# Packing a helical minibinder against a bacterial methyltransferase

## The site and the starting design

A surface rich in leucine and aromatic rings poses a particular chemical problem: many side chains are oily enough to lie against it, so a binder must also match its shape and accommodate the polar groups among them. The target here, a type 11 methyltransferase from Desulfobacterales (possibly a single domain of it), presents such a surface, built mainly from helices. All structures and binding effects below are computed predictions, with no experimental measurement behind them.

Target sequence: MKNTGKNQWYDGYLYGWFFDPVETANRQMILDFVPEGSTVLDVGCGTGRLALELAAKCRHVTGVDLSRRMLAYCERQKNKRGVKNLDFAFGDSTRLAQDLDRSYDVAVTSLALHEMGPDERHATVRAMAAVADRLVISDHTVPQPATLPGFVIHLMEWSLGGRDIFPLYREYVVSGGILGALERCGLSPDRQRMDRHGIRHVVTASTRTDVLRDPLP

Starting binder sequence: MTREERRAEIVRAGLRLYRAWKASKESEEGRREYARERERLLALLEEDLRRDPGDEWARNVLDYLRRVK

This is the structural model for those sequences.
Amino acid sequence: MKNTGKNQWYDGYLYGWFFDPVETANRQMILDFVPEGSTVLDVGCGTGRLALELAAKCRHVTGVDLSRRMLAYCERQKNKRGVKNLDFAFGDSTRLAQDLDRSYDVAVTSLALHEMGPDERHATVRAMAAVADRLVISDHTVPQPATLPGFVIHLMEWSLGGRDIFPLYREYVVSGGILGALERCGLSPDRQRMDRHGIRHVVTASTRTDVLRDPLP
Amino acid sequence: MTREERRAEIVRAGLRLYRAWKASKESEEGRREYARERERLLALLEEDLRRDPGDEWARNVLDYLRRVK
Repeated sequence: MKNTGKNQWYDGYLYGWFFDPVETANRQMILDFVPEGSTVLDVGCGTGRLALELAAKCRHVTGVDLSRRMLAYCERQKNKRGVKNLDFAFGDSTRLAQDLDRSYDVAVTSLALHEMGPDERHATVRAMAAVADRLVISDHTVPQPATLPGFVIHLMEWSLGGRDIFPLYREYVVSGGILGALERCGLSPDRQRMDRHGIRHVVTASTRTDVLRDPLP
Repeated sequence: MTREERRAEIVRAGLRLYRAWKASKESEEGRREYARERERLLALLEEDLRRDPGDEWARNVLDYLRRVK
């Protein structure tokens, strides 16, 4: 969740009301790609909404985030709802293999990669691939949709969010988004889905070495 | 008017454009409103860039809007 710092009462209400259906659709697309009974790592789990929904269908969910405030919120929501198969940990997304002592069926990240520079983005994808058999990644669709809803989401996201993210987002777009990041990390996407207006997409990739891959030219 | 105040006006114009876009699917009046609001938002962005040609945020928003019919 972005913190605008000013006009917070206005920005918070406007952001939540306007974006809630888009965020709900995004979480559902992710859930559709995560098999029941999976062990799941949610990288950059934020407020924990996705992690809680994953816990309802998965064997176990671990959420990691760099924001201790968000993790405290997540723990309160977990405890309030009595969820037993969900854990949260402070963690750097680029150091997952060093910081976690277990592996997962699926690693998920949602709306995190566009906020990273290329080195951090690629390190994050590699770290996820090192600890999970499959990646499920959601972020802003690239290329950007030439639609009015796409334009409005773009306008709202970069006007109400942190100003320092915009250059990173532009680089993310120019570099080909999720598909570009997977390619640079030597991973081949296998499935992809877009939401109704093409604003967000989910891309999956297998990380197992026994999976046949096409060699690059 | 400060850069921040101009950006707030642009955001509000974008929301009006979105409302008009939804109305444009329902009526000819809505289509006319959409066209008018689109022209207004373009004008706001062009004025911002005239005052501050180095405003990369506004240029990116304008470039995106031009791709949308």

The binder is a 69-residue minibinder with three helices. Helix 1 lies against target Leu14, Phe18, Leu148, Val152 and Leu155, helix 2 touches Leu148 and Phe151, and helix 3 reaches from Gln144 across Phe151 and His154 to Trp158 and Phe166. Each round mutates the best design so far and is compared with it.

## Along helix 1

Round 1 introduces E4I, and next to the starting design the variant is predicted to bind equally well. Neither glutamate nor isoleucine makes steady contact with the target, so the added hydrophobic surface apparently finds no partner. The binder keeps Glu4.

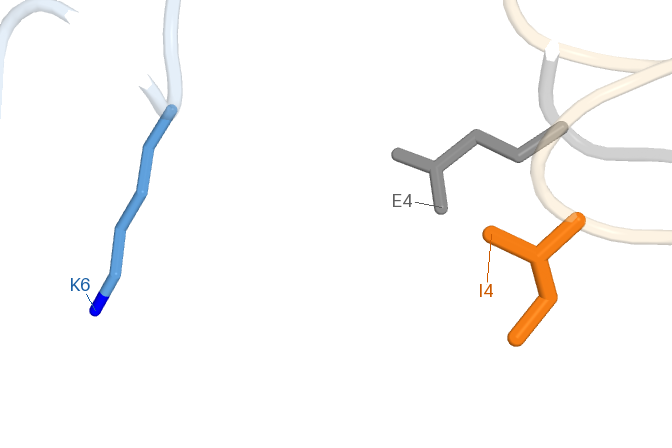
E4I near target Lys6, with the old side chain in gray, the new one in orange and target residues in blue. The close-ups each come from a single predicted structure, whose polar contacts are dashed; the text counts only contacts that most of the models share.

With Y18R, in round 2, the binder is expected to bind about as tightly as before. Its Tyr18 rests on target Phe18, Leu148 and Val152, and arginine gives up Leu148 while holding the other two. Arginine's long aliphatic stem and flat end can plausibly replace much of a ring. The mutation is not retained.

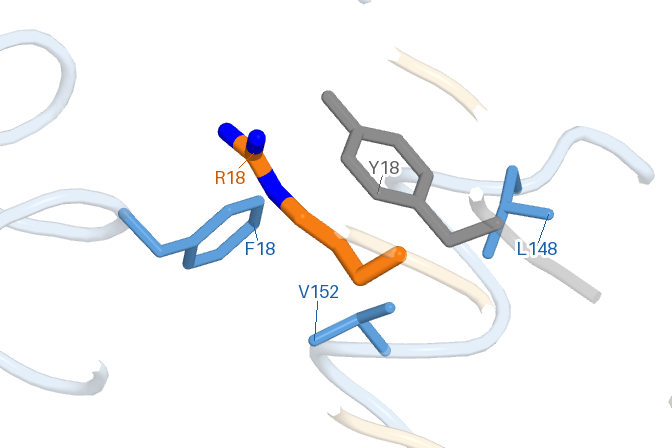
Y18R with target Phe18, Leu148 and Val152.

Round 3 tests L15F, which yields a binder of equivalent predicted strength. Leucine contacts target Leu14 and Met156, whereas phenylalanine contacts Leu14 and Trp9. Exchanging one hydrophobic partner for another seems to bring no net gain, and the starting design remains the reference.

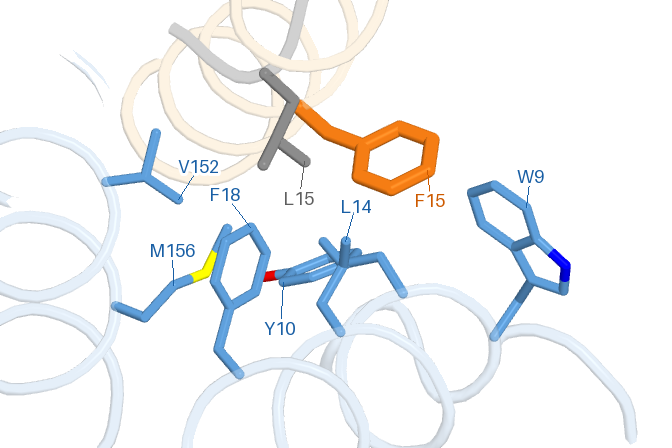
L15F with target Trp9, Leu14 and Met156 among the surrounding residues.

## Helix 3 and its neighbours

For N60F, in round 4, predicted affinity is higher than that of the starting design. Binder Asn60 hydrogen-bonds to target His154 and touches Phe166. Phenylalanine forfeits that bond but lies against His154, Phe166 and Tyr169, and burying a ring among these rings probably more than repays the loss. Elsewhere, binder Arg7 and Ile10 meet target Trp158 and binder Leu45 meets Phe151, while Trp57 and Tyr64 each lose a hydrogen bond to the target backbone. N60F is carried forward.

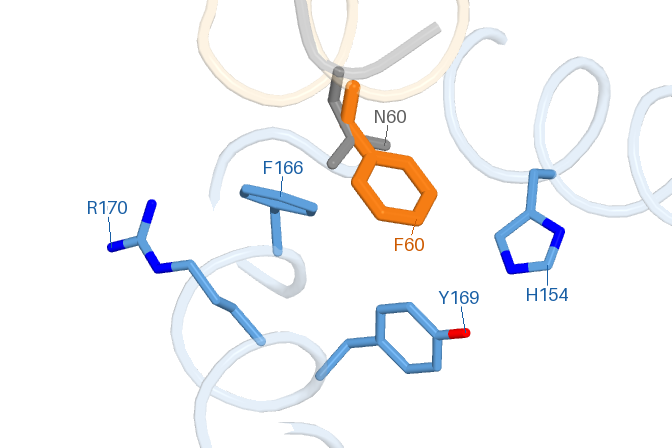
N60F with target His154, Phe166, Tyr169 and Arg170.

Round 5 combines L17F, L41A and A58Y, and next to the best design so far this variant is predicted to bind far worse. Binder Phe17 still touches target Leu148, as leucine did. Ala41, however, no longer reaches target Phe151, and Tyr58 loses the contact that alanine had with Trp158. Shortening one side chain may leave a hollow while enlarging the other may crowd the helices, but the effects cannot be separated. All three are dropped.

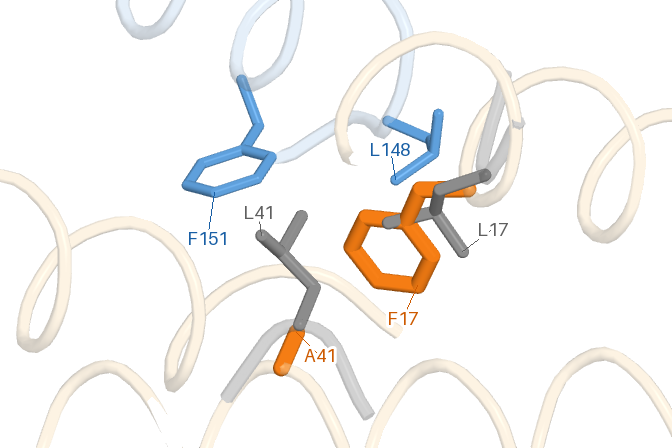
L17F and L41A with target Leu148 and Phe151.

With E4D, Y18G and L45N, in round 6, the binder is expected to bind much less tightly. Position 4 stays clear of the target. Binder Tyr18, which in the N60F design covers target Trp17, Phe18, Leu148, Pro149 and Val152, becomes a glycine that only grazes this patch, and Asn45 loses leucine's contact with Phe151. The missing hydrophobic packing is a likely cause, perhaps compounded by glycine's tendency to loosen a helix. The set is discarded.

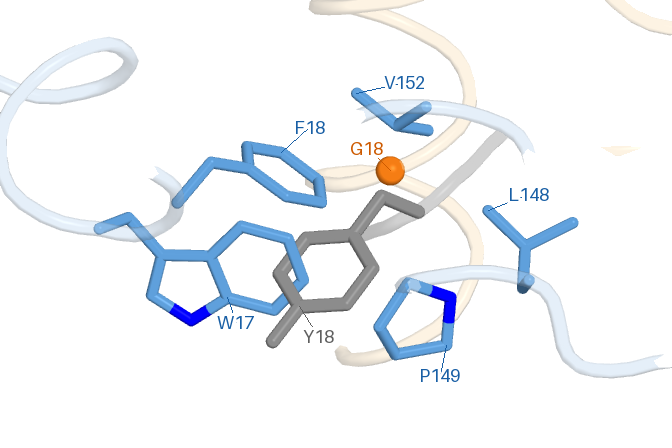
Y18G with target Trp17, Phe18, Leu148, Pro149 and Val152.

In round 7, E4R, Y34Q and F60Y together give a binder predicted to be equivalent to the best design so far. Binder Tyr60 preserves the packing against target His154, Phe166 and Tyr169 and adds a hydrogen bond to Tyr169. Gln34 loses tyrosine's contact with target Leu148, and Arg4 finds no steady partner. Either ring seems acceptable at position 60, although a small gain there could be masked by a loss at 34. None is adopted.

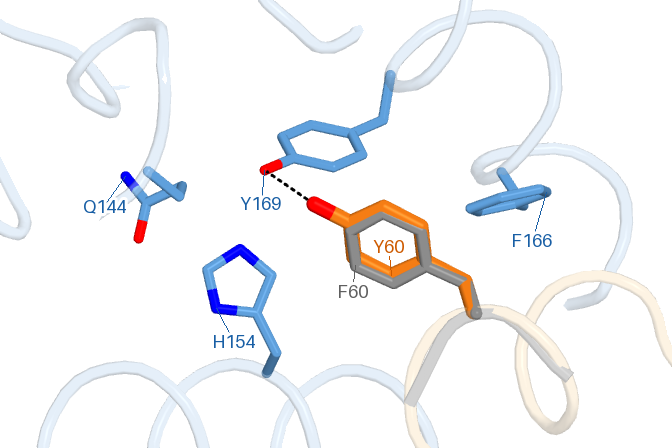
F60Y with target Gln144, His154, Phe166 and Tyr169.

Round 8 brings E4Q, V11I and F60I, for which predicted affinity is lower. Binder Gln4 remains out of contact, and Ile11 extends valine's contact with target Met156 to Leu155 and Ser159. Ile60 keeps target Phe166 but trades His154 and Tyr169 for Trp158 and Arg170. A branched side chain may fit these rings less well than a flat one, though the round does not isolate that effect. The N60F design stands.

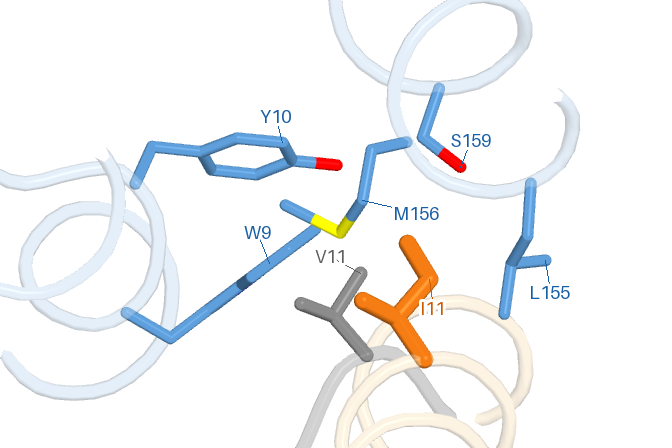
V11I with target Leu155, Met156 and Ser159 among the surrounding residues.

Round 9 applies G14L, L65Y and V68T, and the variant is predicted to bind far worse than the best design so far. Beforehand, binder Gly14 sits just off target Val152 and Leu155, Leu65 rests on Phe151, and Val68 lies along Ala146, Thr147 and Leu148. The variant cannot be placed on the target with confidence, so its contacts offer no explanation. Crowding at 14 or 65 is conceivable, as is a cost for the hydroxyl at 68. The mutations are set aside.

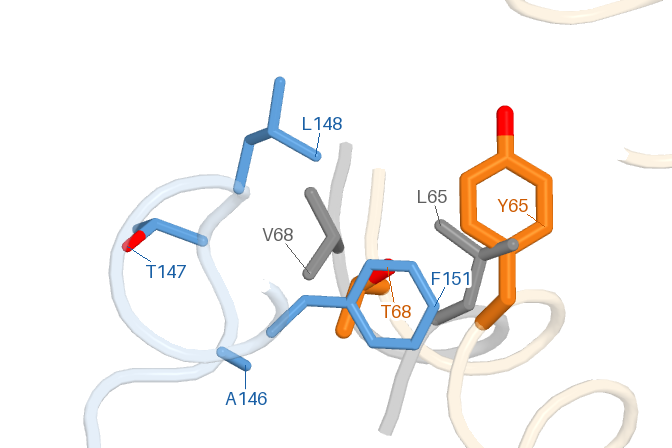
V68T and L65Y with target Ala146, Thr147, Leu148 and Phe151.

## The rim and the space beside Leu155

With L44S, in round 10, the binder is expected to bind just as tightly. Neither side chain at this helix 2 position makes steady contact with the target. Other contacts rearrange without apparent net benefit: binder Arg7 leaves target Trp158 for a salt bridge with Asp164, and binder Val11 gains Leu155. The variant does not replace the best design so far.

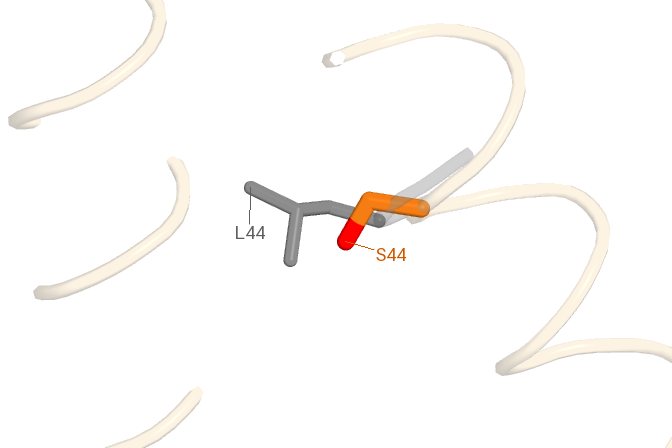
L44S, with the old binder laid onto the new pose and no target residue close enough to draw.

Round 11 makes K69R, which again leaves predicted binding essentially unchanged. The binder's terminal residue keeps its positive charge and has no steady target contact in either form. Lys69 stays.

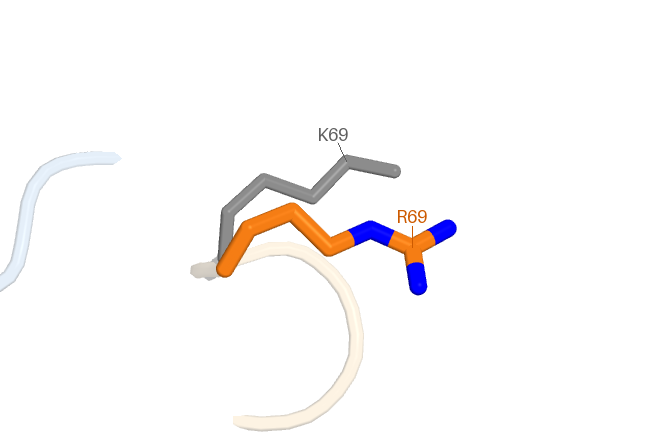
K69R, with no target residue close enough to draw.

Round 12 combines G14A, G30A and L44S, and predicted affinity is higher than for the best design so far. Binder Ala14 lightly brushes target Phe151 in addition to glycine's neighbours, Val152 and Leu155, while positions 30 and 44 stay off the target. The pose shifts: binder Arg7 pairs with target Asp164, Val11 meets Leu155 and Leu15 meets Phe18, as Arg7 and Ile10 release Trp158.

L44S alone produces the same salt bridge without a predicted gain, which points toward the alanines or the combination. Alanine favors a helix more than glycine does, and a methyl group at 14 may fill a small gap, but neither alanine is tested alone. All three mutations are carried forward.

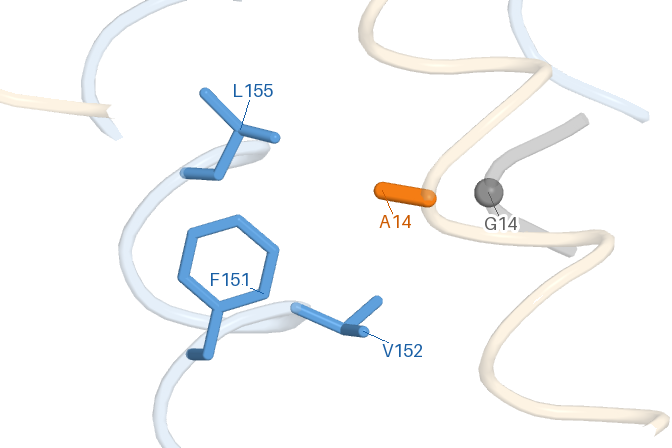
G14A with target Phe151, Val152 and Leu155.

## Helix 3 around Trp158

Round 13 introduces F60K, and next to the best design so far the variant is predicted to bind far worse. In the shifted pose, binder Phe60 nestles among target Gln144, Trp158, Phe166, Tyr169, Arg170 and Val173. Lysine retains only Trp158 and Phe166. A slender chain probably cannot fill the ring's space, and its positive charge is poorly suited to a largely hydrophobic pocket bordered by Arg170. Phe60 is kept.

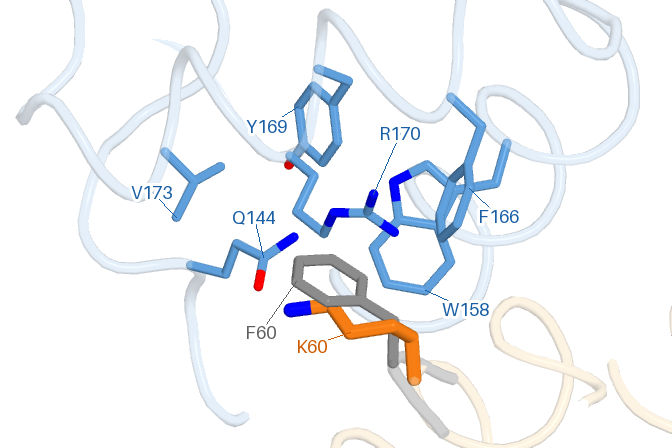
F60K with target Gln144, Trp158, Phe166, Tyr169, Arg170 and Val173.

With K22V, E56L and Y64F, in round 14, the binder is expected to bind about as tightly. Binder Val22 loses lysine's faint contact with target Trp17, and Leu56 gives up glutamate's salt bridge with Arg170, only skimming that residue and Phe166. Phe64 lacks tyrosine's hydrogen bonds to the backbone of target Pro145, Gly150 and Phe151, yet still packs against Gln144, Pro145, Phe151, His154 and Trp158. The ring therefore seems to matter more than these polar links, unless the mutations offset one another. None is kept.

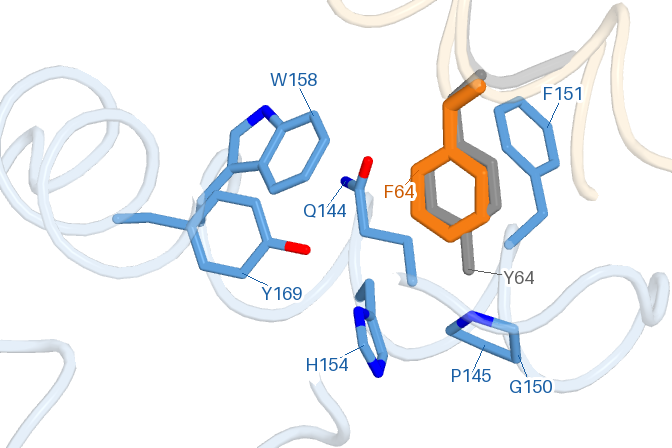
Y64F with target Gln144, Pro145, Gly150, Phe151, His154, Trp158 and Tyr169.

In round 15, Y18Q, F60H and Y64S make the design a much poorer binder in the prediction. Binder Gln18 touches target Leu148 and Val152 but loses Trp17, Phe18 and Pro149. His60 holds only Trp158 and Phe166, and Ser64 keeps only Phe151, without the backbone hydrogen bonds. Smaller, more polar side chains probably leave all three sites underfilled, though their shares of the loss are unknown. The set is not retained.

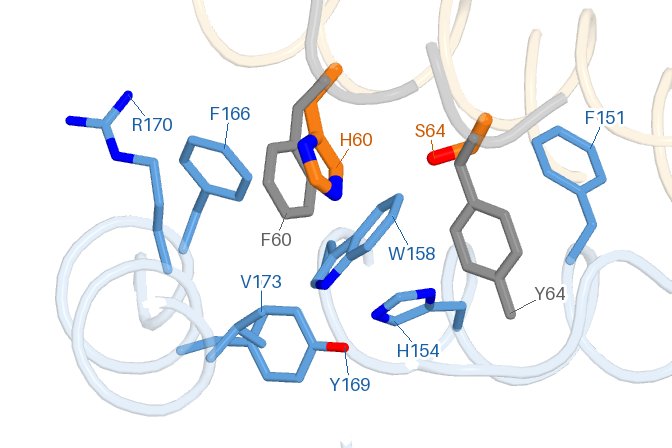
F60H and Y64S with target Phe151, His154, Trp158, Phe166 and Tyr169 among the surrounding residues.

## What the target asks of a binder

The best design overall is that of round 12, carrying G14A, G30A, L44S and N60F. It is predicted to bind far better than the starting design, and its interface is modelled with confidence.

Final binder sequence: MTREERRAEIVRAALRLYRAWKASKESEEARREYARERERLLASLEEDLRRDPGDEWARFVLDYLRRVK

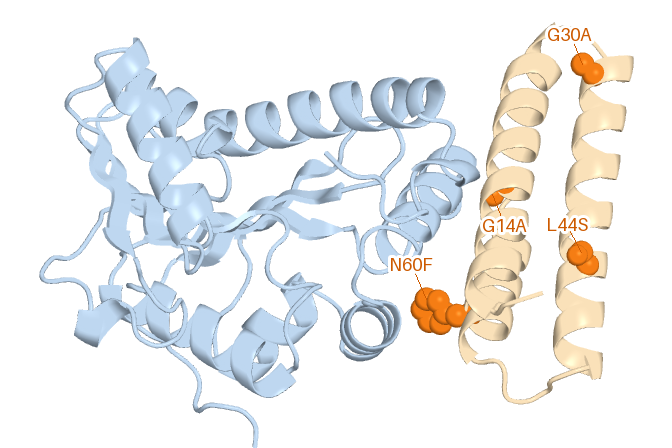
The final complex, with the target in pale blue, the binder in pale orange and the side chains that differ from the start as orange spheres.

The predictions favor an interface carried by large side chains at binder positions 60, 64 and 18, with the clearest evidence at 60. There, the pocket formed by target Phe166, Tyr169 and their neighbours prefers phenylalanine and appears to accept tyrosine. Position 64 seems to need a ring against target Phe151 and His154, with the hydroxyl optional. Position 18 suits tyrosine over target Phe18 and Leu148, though arginine can substitute.

Around these, the favored design keeps hydrophobic binder residues: Leu17, Trp21 and Val68 on target Leu148, Val61 and Leu65 on Phe151, and Val11 and Trp57 on Leu155. It has alanine in place of glycine at 14 and 30. Its salt bridges, from binder Arg7 to target Asp164 and from binder Glu56 to target Arg170, appear secondary, and the substitutions tried at 4 and 69 show no benefit.

The predictions argue most directly against lysine at 60. On the weaker evidence of combined mutations, they also discourage isoleucine or histidine at 60, glycine or glutamine at 18, serine at 64, added bulk at 58 or 65, a large residue at 14, and removal of the leucines at 41 and 45.